Side-chain changes in a minibinder against a Pif1-like helicase domain

The target was a eukaryotic DNA helicase Pif1-like 2B domain-containing protein.

Target sequence: MPRRSRMYWSADRARDGSARDQSTLTDHPPEYLHSINIPSLPPSELALKVGAPIMLIWNLRQEGGLCNGTRLIITGLYDWNITARIIAGDYKAAEYTIPRVPLETTEGQLSFTLRRVQFPIRLCFAMTINKS

Starting binder sequence: SEDLIRRFKQQLKNFDLPDNAKDMGVAALKESMKNRRLLSEKEFLKVAQKYGISEKEFKELLKDPYFMSMLKLIKMFFEQYQREQ

Backbone model:
Amino acid sequence: MPRRSRMYWSADRARDGSARDQSTLTDHPPEYLHSINIPSLPPSELALKVGAPIMLIWNLRQEGGLCNGTRLIITGLYDWNITARIIAGDYKAAEYTIPRVPLETTEGQLSFTLRRVQFPIRLCFAMTINKS
Amino acid sequence: SEDLIRRFKQQLKNFDLPDNAKDMGVAALKESMKNRRLLSEKEFLKVAQKYGISEKEFKELLKDPYFMSMLKLIKMFFEQYQREQ
Repeated sequence: MPRRSRMYWSADRARDGSARDQSTLTDHPPEYLHSINIPSLPPSELALKVGAPIMLIWNLRQEGGLCNGTRLIITGLYDWNITARIIAGDYKAAEYTIPRVPLETTEGQLSFTLRRVQFPIRLCFAMTINKS
Repeated sequence: SEDLIRRFKQQLKNFDLPDNAKDMGVAALKESMKNRRLLSEKEFLKVAQKYGISEKEFKELLKDPYFMSMLKLIKMFFEQYQREQ
């Protein structure tokens, strides 16, 4: 039976990419890492439902219809992937597999590098409705 | 084709996996494209063994989030290949 709603937690790690001391080995409990919200990363906690509108926030620069800012509707929720269909302009869009991917903070955003393995998506409310 | 493989390699750049596991992933995508069918787990294992990954190591990798992410990325890129055919 396919799941209709599911909670997805990221897998977060702190890496000493720029910090020279070893504090990252002792000072980064999982709860602290999960609390970090940075606009360029997906949330640590994603509460997803089949039928939910989402936006891809993956830095891809290619043809094929799956690029940063693409809006989709979730069609399936699985252990290691979701499936989703493009919303705009697509009459018979096939489902796309969207995996969890490793995403890192850039230098200067934190005192350490946060690596978050999560779906590269954001829930999309009424972001595109512009009525004057 | 060669552009799709290049893009797949680019996406693996940030994966925290050993080089031989990434090379195995590339080979598995290529083999799936040649066969016009995504490889089964047993077929993935045979490819992994050519890259120095034992059956025991492969079973441990199936518990690794980065490895599982790569397997699903292979599926996504294979789906893209099929749509371009």

All structures and changes in binding described here were predicted by computer, and none was measured experimentally.

The first variant put aspartate in place of the binder's Met68, which lay in helix 5 against the target's Trp80. The mutation was of interest because it was predicted to impair binding. No reliable bound arrangement emerged, but a short, charged side chain was probably a poor partner for an indole ring.

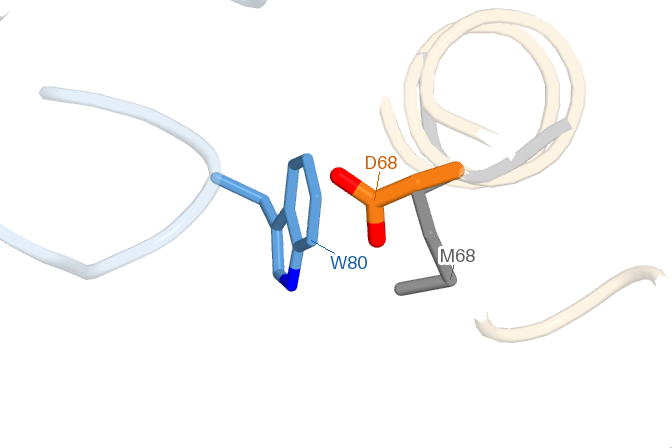
Aspartate (orange) in place of Met68 (gray), overlaid on the lead's pose, with target Trp80 (blue). The close-ups each come from a single predicted structure, whose polar contacts are dashed; the text follows the consensus of the predictions, so the two can differ.

Next came glutamate in place of Tyr66, a helix 5 residue touching the target's Pro102 and Val117. Once this mutation was made, the modelled interaction was greatly strengthened. Glutamate kept those contacts and formed salt bridges with target Arg13 and Arg115, suggesting that this basic patch favored an acidic partner. This variant became the current lead.

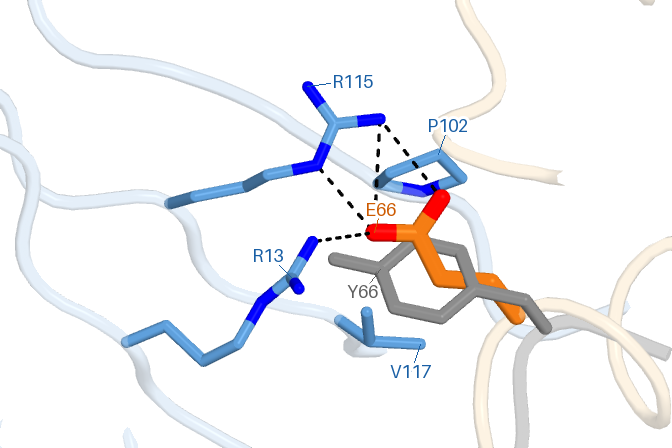
Glutamate in place of Tyr66, with target Arg13, Pro102, Arg115 and Val117.

Arg83, near the end of the binder's helix 5, rested against the target's Tyr96. When asparagine was introduced in its place, the predicted complex was weaker. Asparagine only grazed Tyr96, probably for lack of reach, and binder Gln11 and Leu73 lost contact with target Trp58.

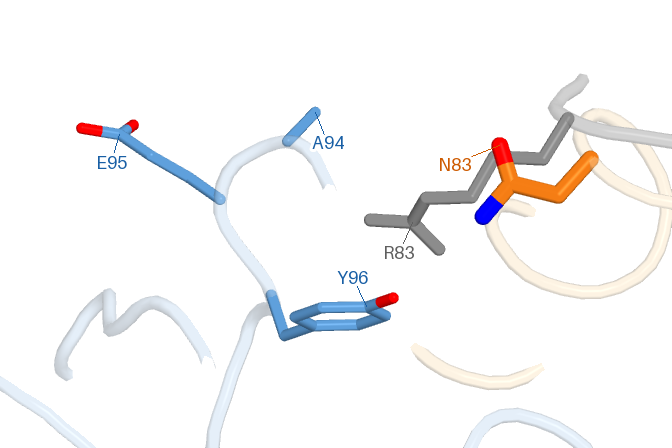
Asparagine in place of Arg83, with target Ala94, Glu95 and Tyr96.

Leucine was tried in place of Phe77, a helix 5 residue that met the target's Leu60. By prediction, this left the binder holding the target far less tightly. Leucine made no lasting contact, and binder Gln11 and Met76 parted from target Trp58. The larger ring may have supported this whole nonpolar cluster.

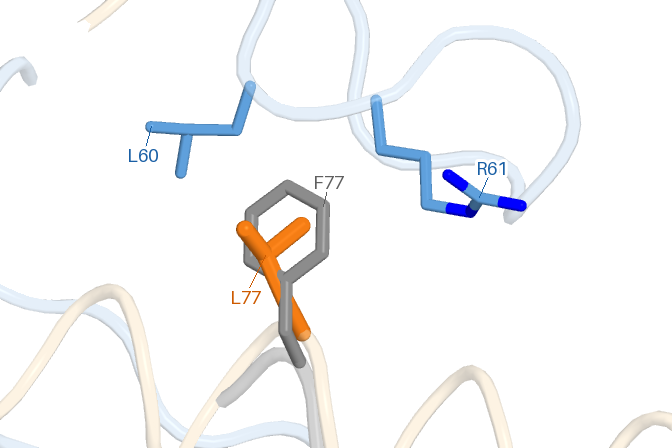
Leucine in place of Phe77, with target Leu60 and Arg61.

Another variant had arginine in place of Met76, which reached from helix 5 to the target's Trp58, Leu60, Thr97 and Pro99. It deserved attention because it severely impaired computed binding. The binder could not be placed with confidence, though a charge would plausibly be costly in such greasy surroundings.

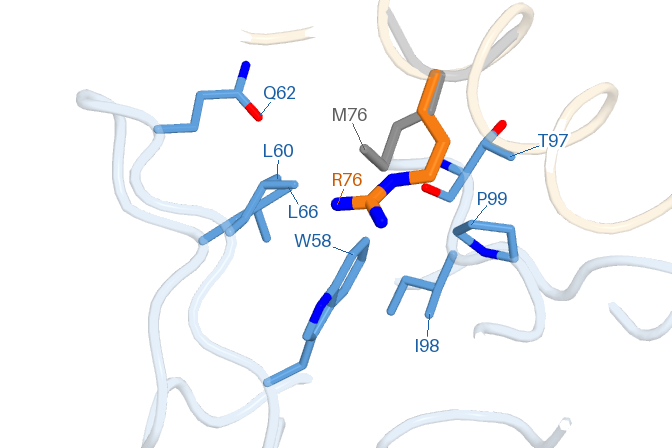
Arginine in place of Met76, overlaid on the lead's pose, with target Trp58, Leu60, Thr97 and Pro99.

In the binder's helix 1, Gln11 touched the target's Trp58 and Leu60. Once valine took its place, the predicted interaction was undermined. Valine retained only Trp58, while binder Met76 lost Trp58 and binder Phe77 lost Leu60. The shorter, branched side chain may have unsettled its neighbors.

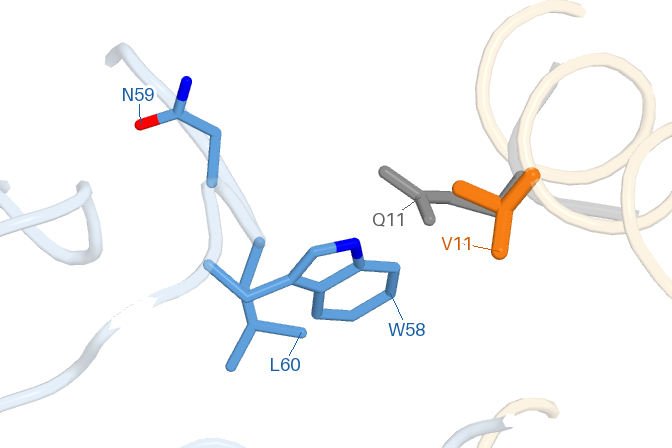
Valine in place of Gln11, with target Trp58, Asn59 and Leu60.

Asp16, in a binder loop, formed a salt bridge with the target's Arg13. When serine was put in its place, the modelled complex was much weaker. Serine made hydrogen bonds to target Asp21 and Arg115, but these apparently could not replace a negative charge beside the arginines. Binder Gln11 and Leu73 also came away from target Trp58.

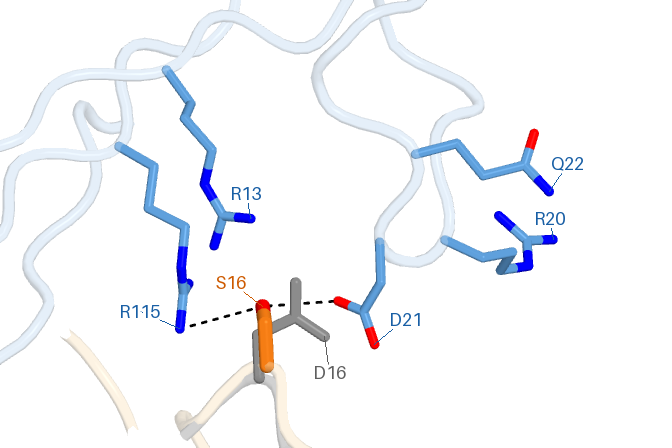
Serine in place of Asp16, with target Arg13, Asp21 and Arg115.

Serine was then placed in helix 5 instead of Lys72, which lay along the target's Trp80, Asn81 and Pro99. The resulting binder was expected to hold the target more tightly. Serine kept the Pro99 contact and hydrogen-bonded to the backbone of Trp80, so a small polar group seemed to fit better. Although binder Gln11 lost its contacts with target Trp58 and Leu60, this variant became the current lead, carrying both Glu66 and Ser72.

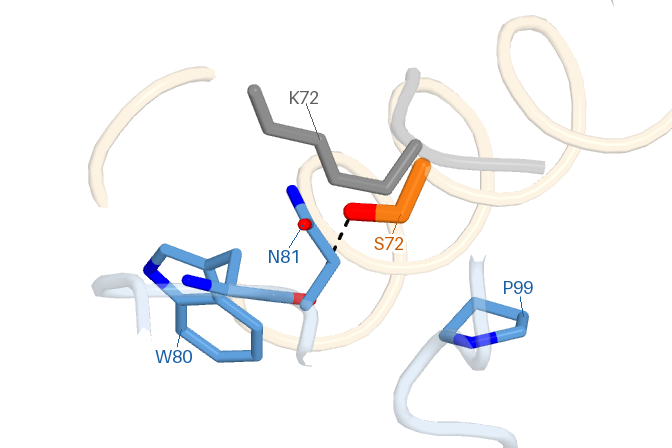
Serine in place of Lys72, with target Trp80, Asn81 and Pro99.

Arginine went in place of Asp3, a helix 1 residue near the like-charged Glu63 of the target. The charge reversal merited a look because it hardly moved predicted binding. Arginine formed a salt bridge with Glu63, but such a pair may gain little when water competes for both charges. The mutation was not kept.

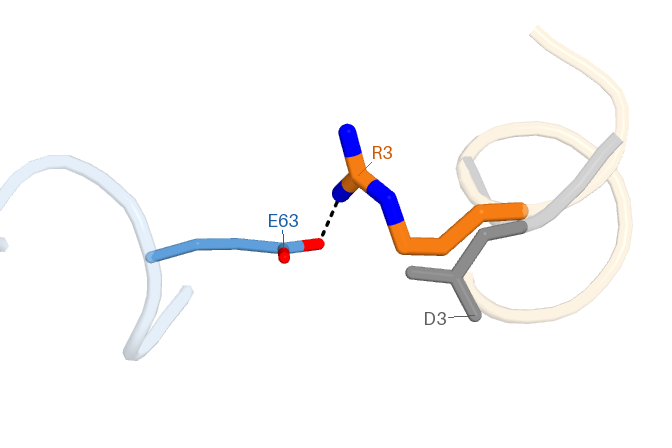
Arginine in place of Asp3, with target Glu63.

In the current lead, Met76 touched the target's Leu60 and Pro99. Once glutamine stood in its place, the computed interaction was weakened. Glutamine exchanged those contacts for a hydrogen bond to the backbone of target Thr97. As with arginine, a polar side chain seemed a poor substitute for methionine's hydrophobic packing.

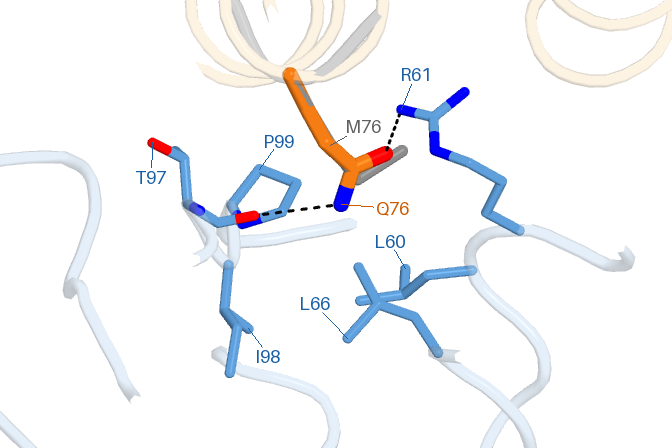
Glutamine in place of Met76, with target Leu60, Thr97 and Pro99.

Arg37 sat in a binder loop without persistent target contact. When lysine was introduced in its place, the predicted complex was essentially no different. Lysine did not engage the target either, as might be expected away from the interface, and the current lead stood.

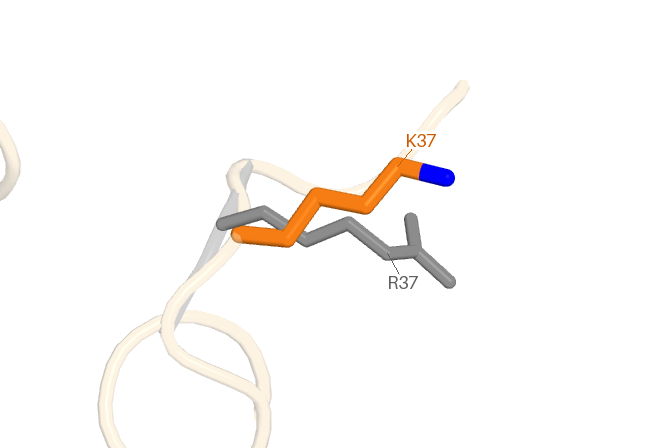
Lysine in place of Arg37, with no target residue near enough to show.

Tryptophan was tried in place of Phe15, a loop residue leaning on the target's Pro102. This left the binder predicted to bind about as tightly as before. The larger ring reached target Val101 as well as Pro102, but phenylalanine perhaps already supplied the useful packing, and it was retained.

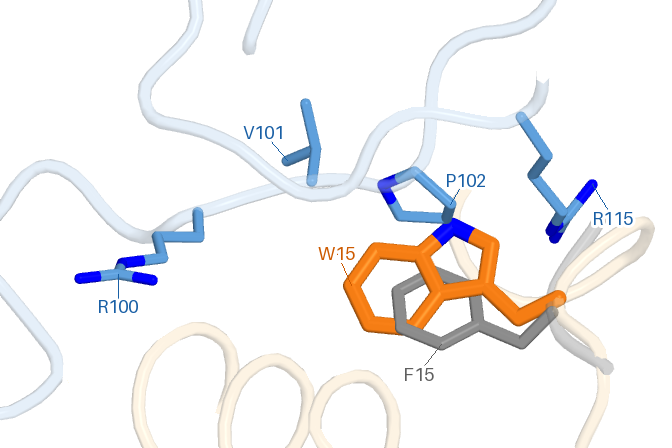
Tryptophan in place of Phe15, with target Val101 and Pro102.

Tyrosine was put back in place of Glu66, which paired with the target's Arg13 and Arg115 and touched Pro102. The reversal was informative because it impaired modelled binding. Tyrosine lay against these residues and target Val117 but made no salt bridges, again suggesting that charge mattered more than bulk here.

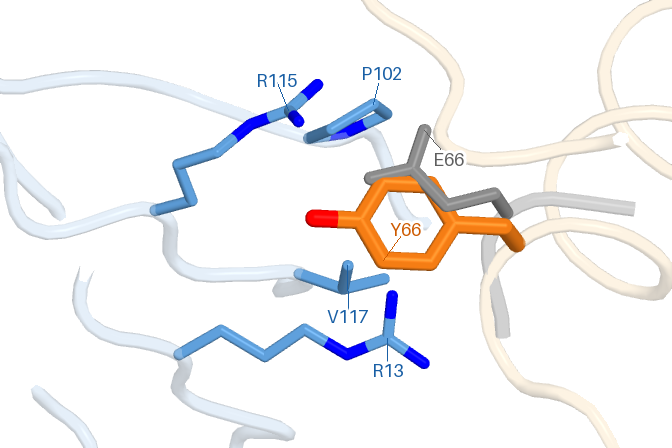
Tyrosine in place of Glu66, with target Arg13, Pro102, Arg115 and Val117.

Arg7, in the binder's helix 1, made a salt bridge with target Glu63 while sitting near the like charge of target Arg61. Once tyrosine replaced it, the predicted interaction stayed much as in the current lead. Tyrosine rested against Arg61, and losing an attraction along with a repulsion may have balanced out. Arg7 was kept.

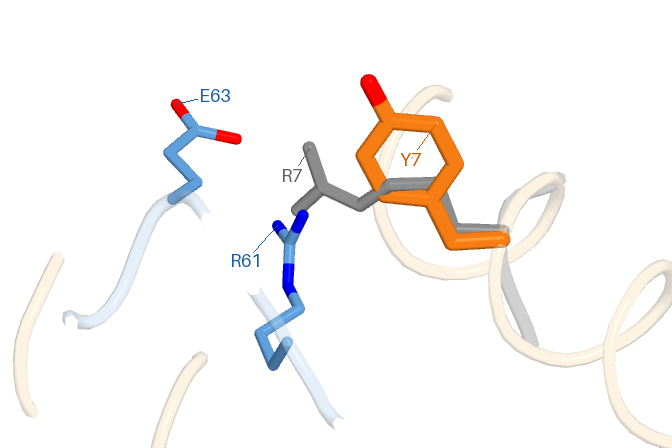
Tyrosine in place of Arg7, with target Arg61 and Glu63.

Glutamate was tried in place of Asp3, the helix 1 acid near the target's Glu63. The binder's expected grip remained about the same. Glutamate had no settled contact with the target, consistent with a position that contributed little whatever its charge, and it was not carried forward.

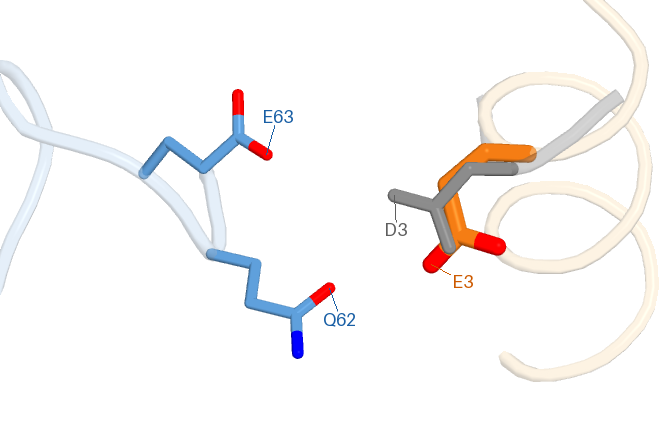
Glutamate in place of Asp3, with target Gln62 and Glu63.

The binder's Met68 still lay against the target's Trp80. When phenylalanine was introduced in its place, the computed complex was weaker. Phenylalanine also touched Trp80, so the contacts did not explain the loss. Given the aspartate result, the site may have needed a side chain both nonpolar and flexible.

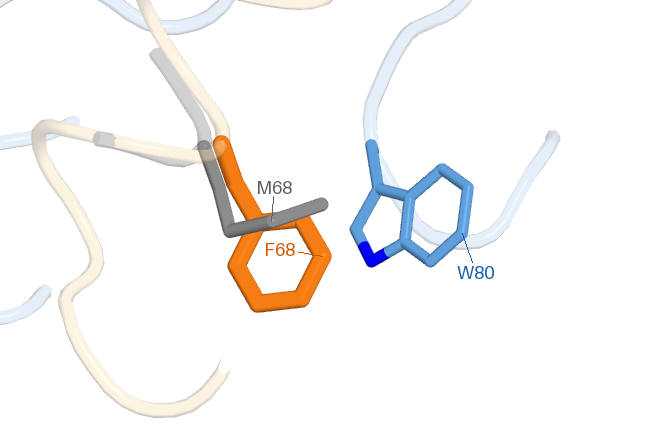
Phenylalanine in place of Met68, with target Trp80.

The best design overall carried glutamate in place of Tyr66 and serine in place of Lys72. Its predicted binding ranked far above that of the starting design, and its interface was modelled with confidence.

Final binder sequence: SEDLIRRFKQQLKNFDLPDNAKDMGVAALKESMKNRRLLSEKEFLKVAQKYGISEKEFKELLKDPEFMSMLSLIKMFFEQYQREQ

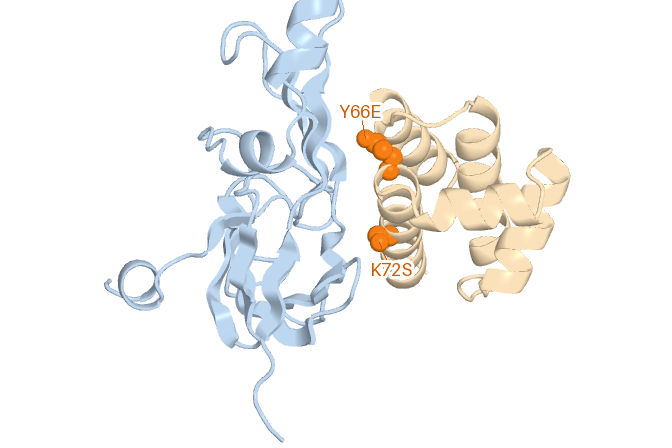
The final complex, with the target pale blue, the binder pale orange, and binder Glu66 and Ser72 as orange spheres.

The predictions favored acidic side chains at binder positions 16 and 66, facing the target's Arg13 and Arg115, with Asp16 also reaching target Arg15. Along helix 5, they favored methionine at 68 against target Trp80, a small hydrogen-bonding serine at 72, methionine at 76 against target Leu60 and Pro99, and a long arginine at 83 beside target Tyr96. Binder Phe77 and Gln11 were preferred to the replacements tried, although neither held a steady target contact in the final model. Either aromatic residue tried at binder position 15 served against target Pro102, and the mutations at 3, 7 and 37 mattered little.

The changes to avoid, by these predictions, were removing the acids beside the arginine patch, putting polar or charged groups at 76, placing an acid or a rigid ring at 68, and shortening the side chains at 11, 77 or 83. A new hydrogen bond or salt bridge did not by itself ensure tighter predicted binding.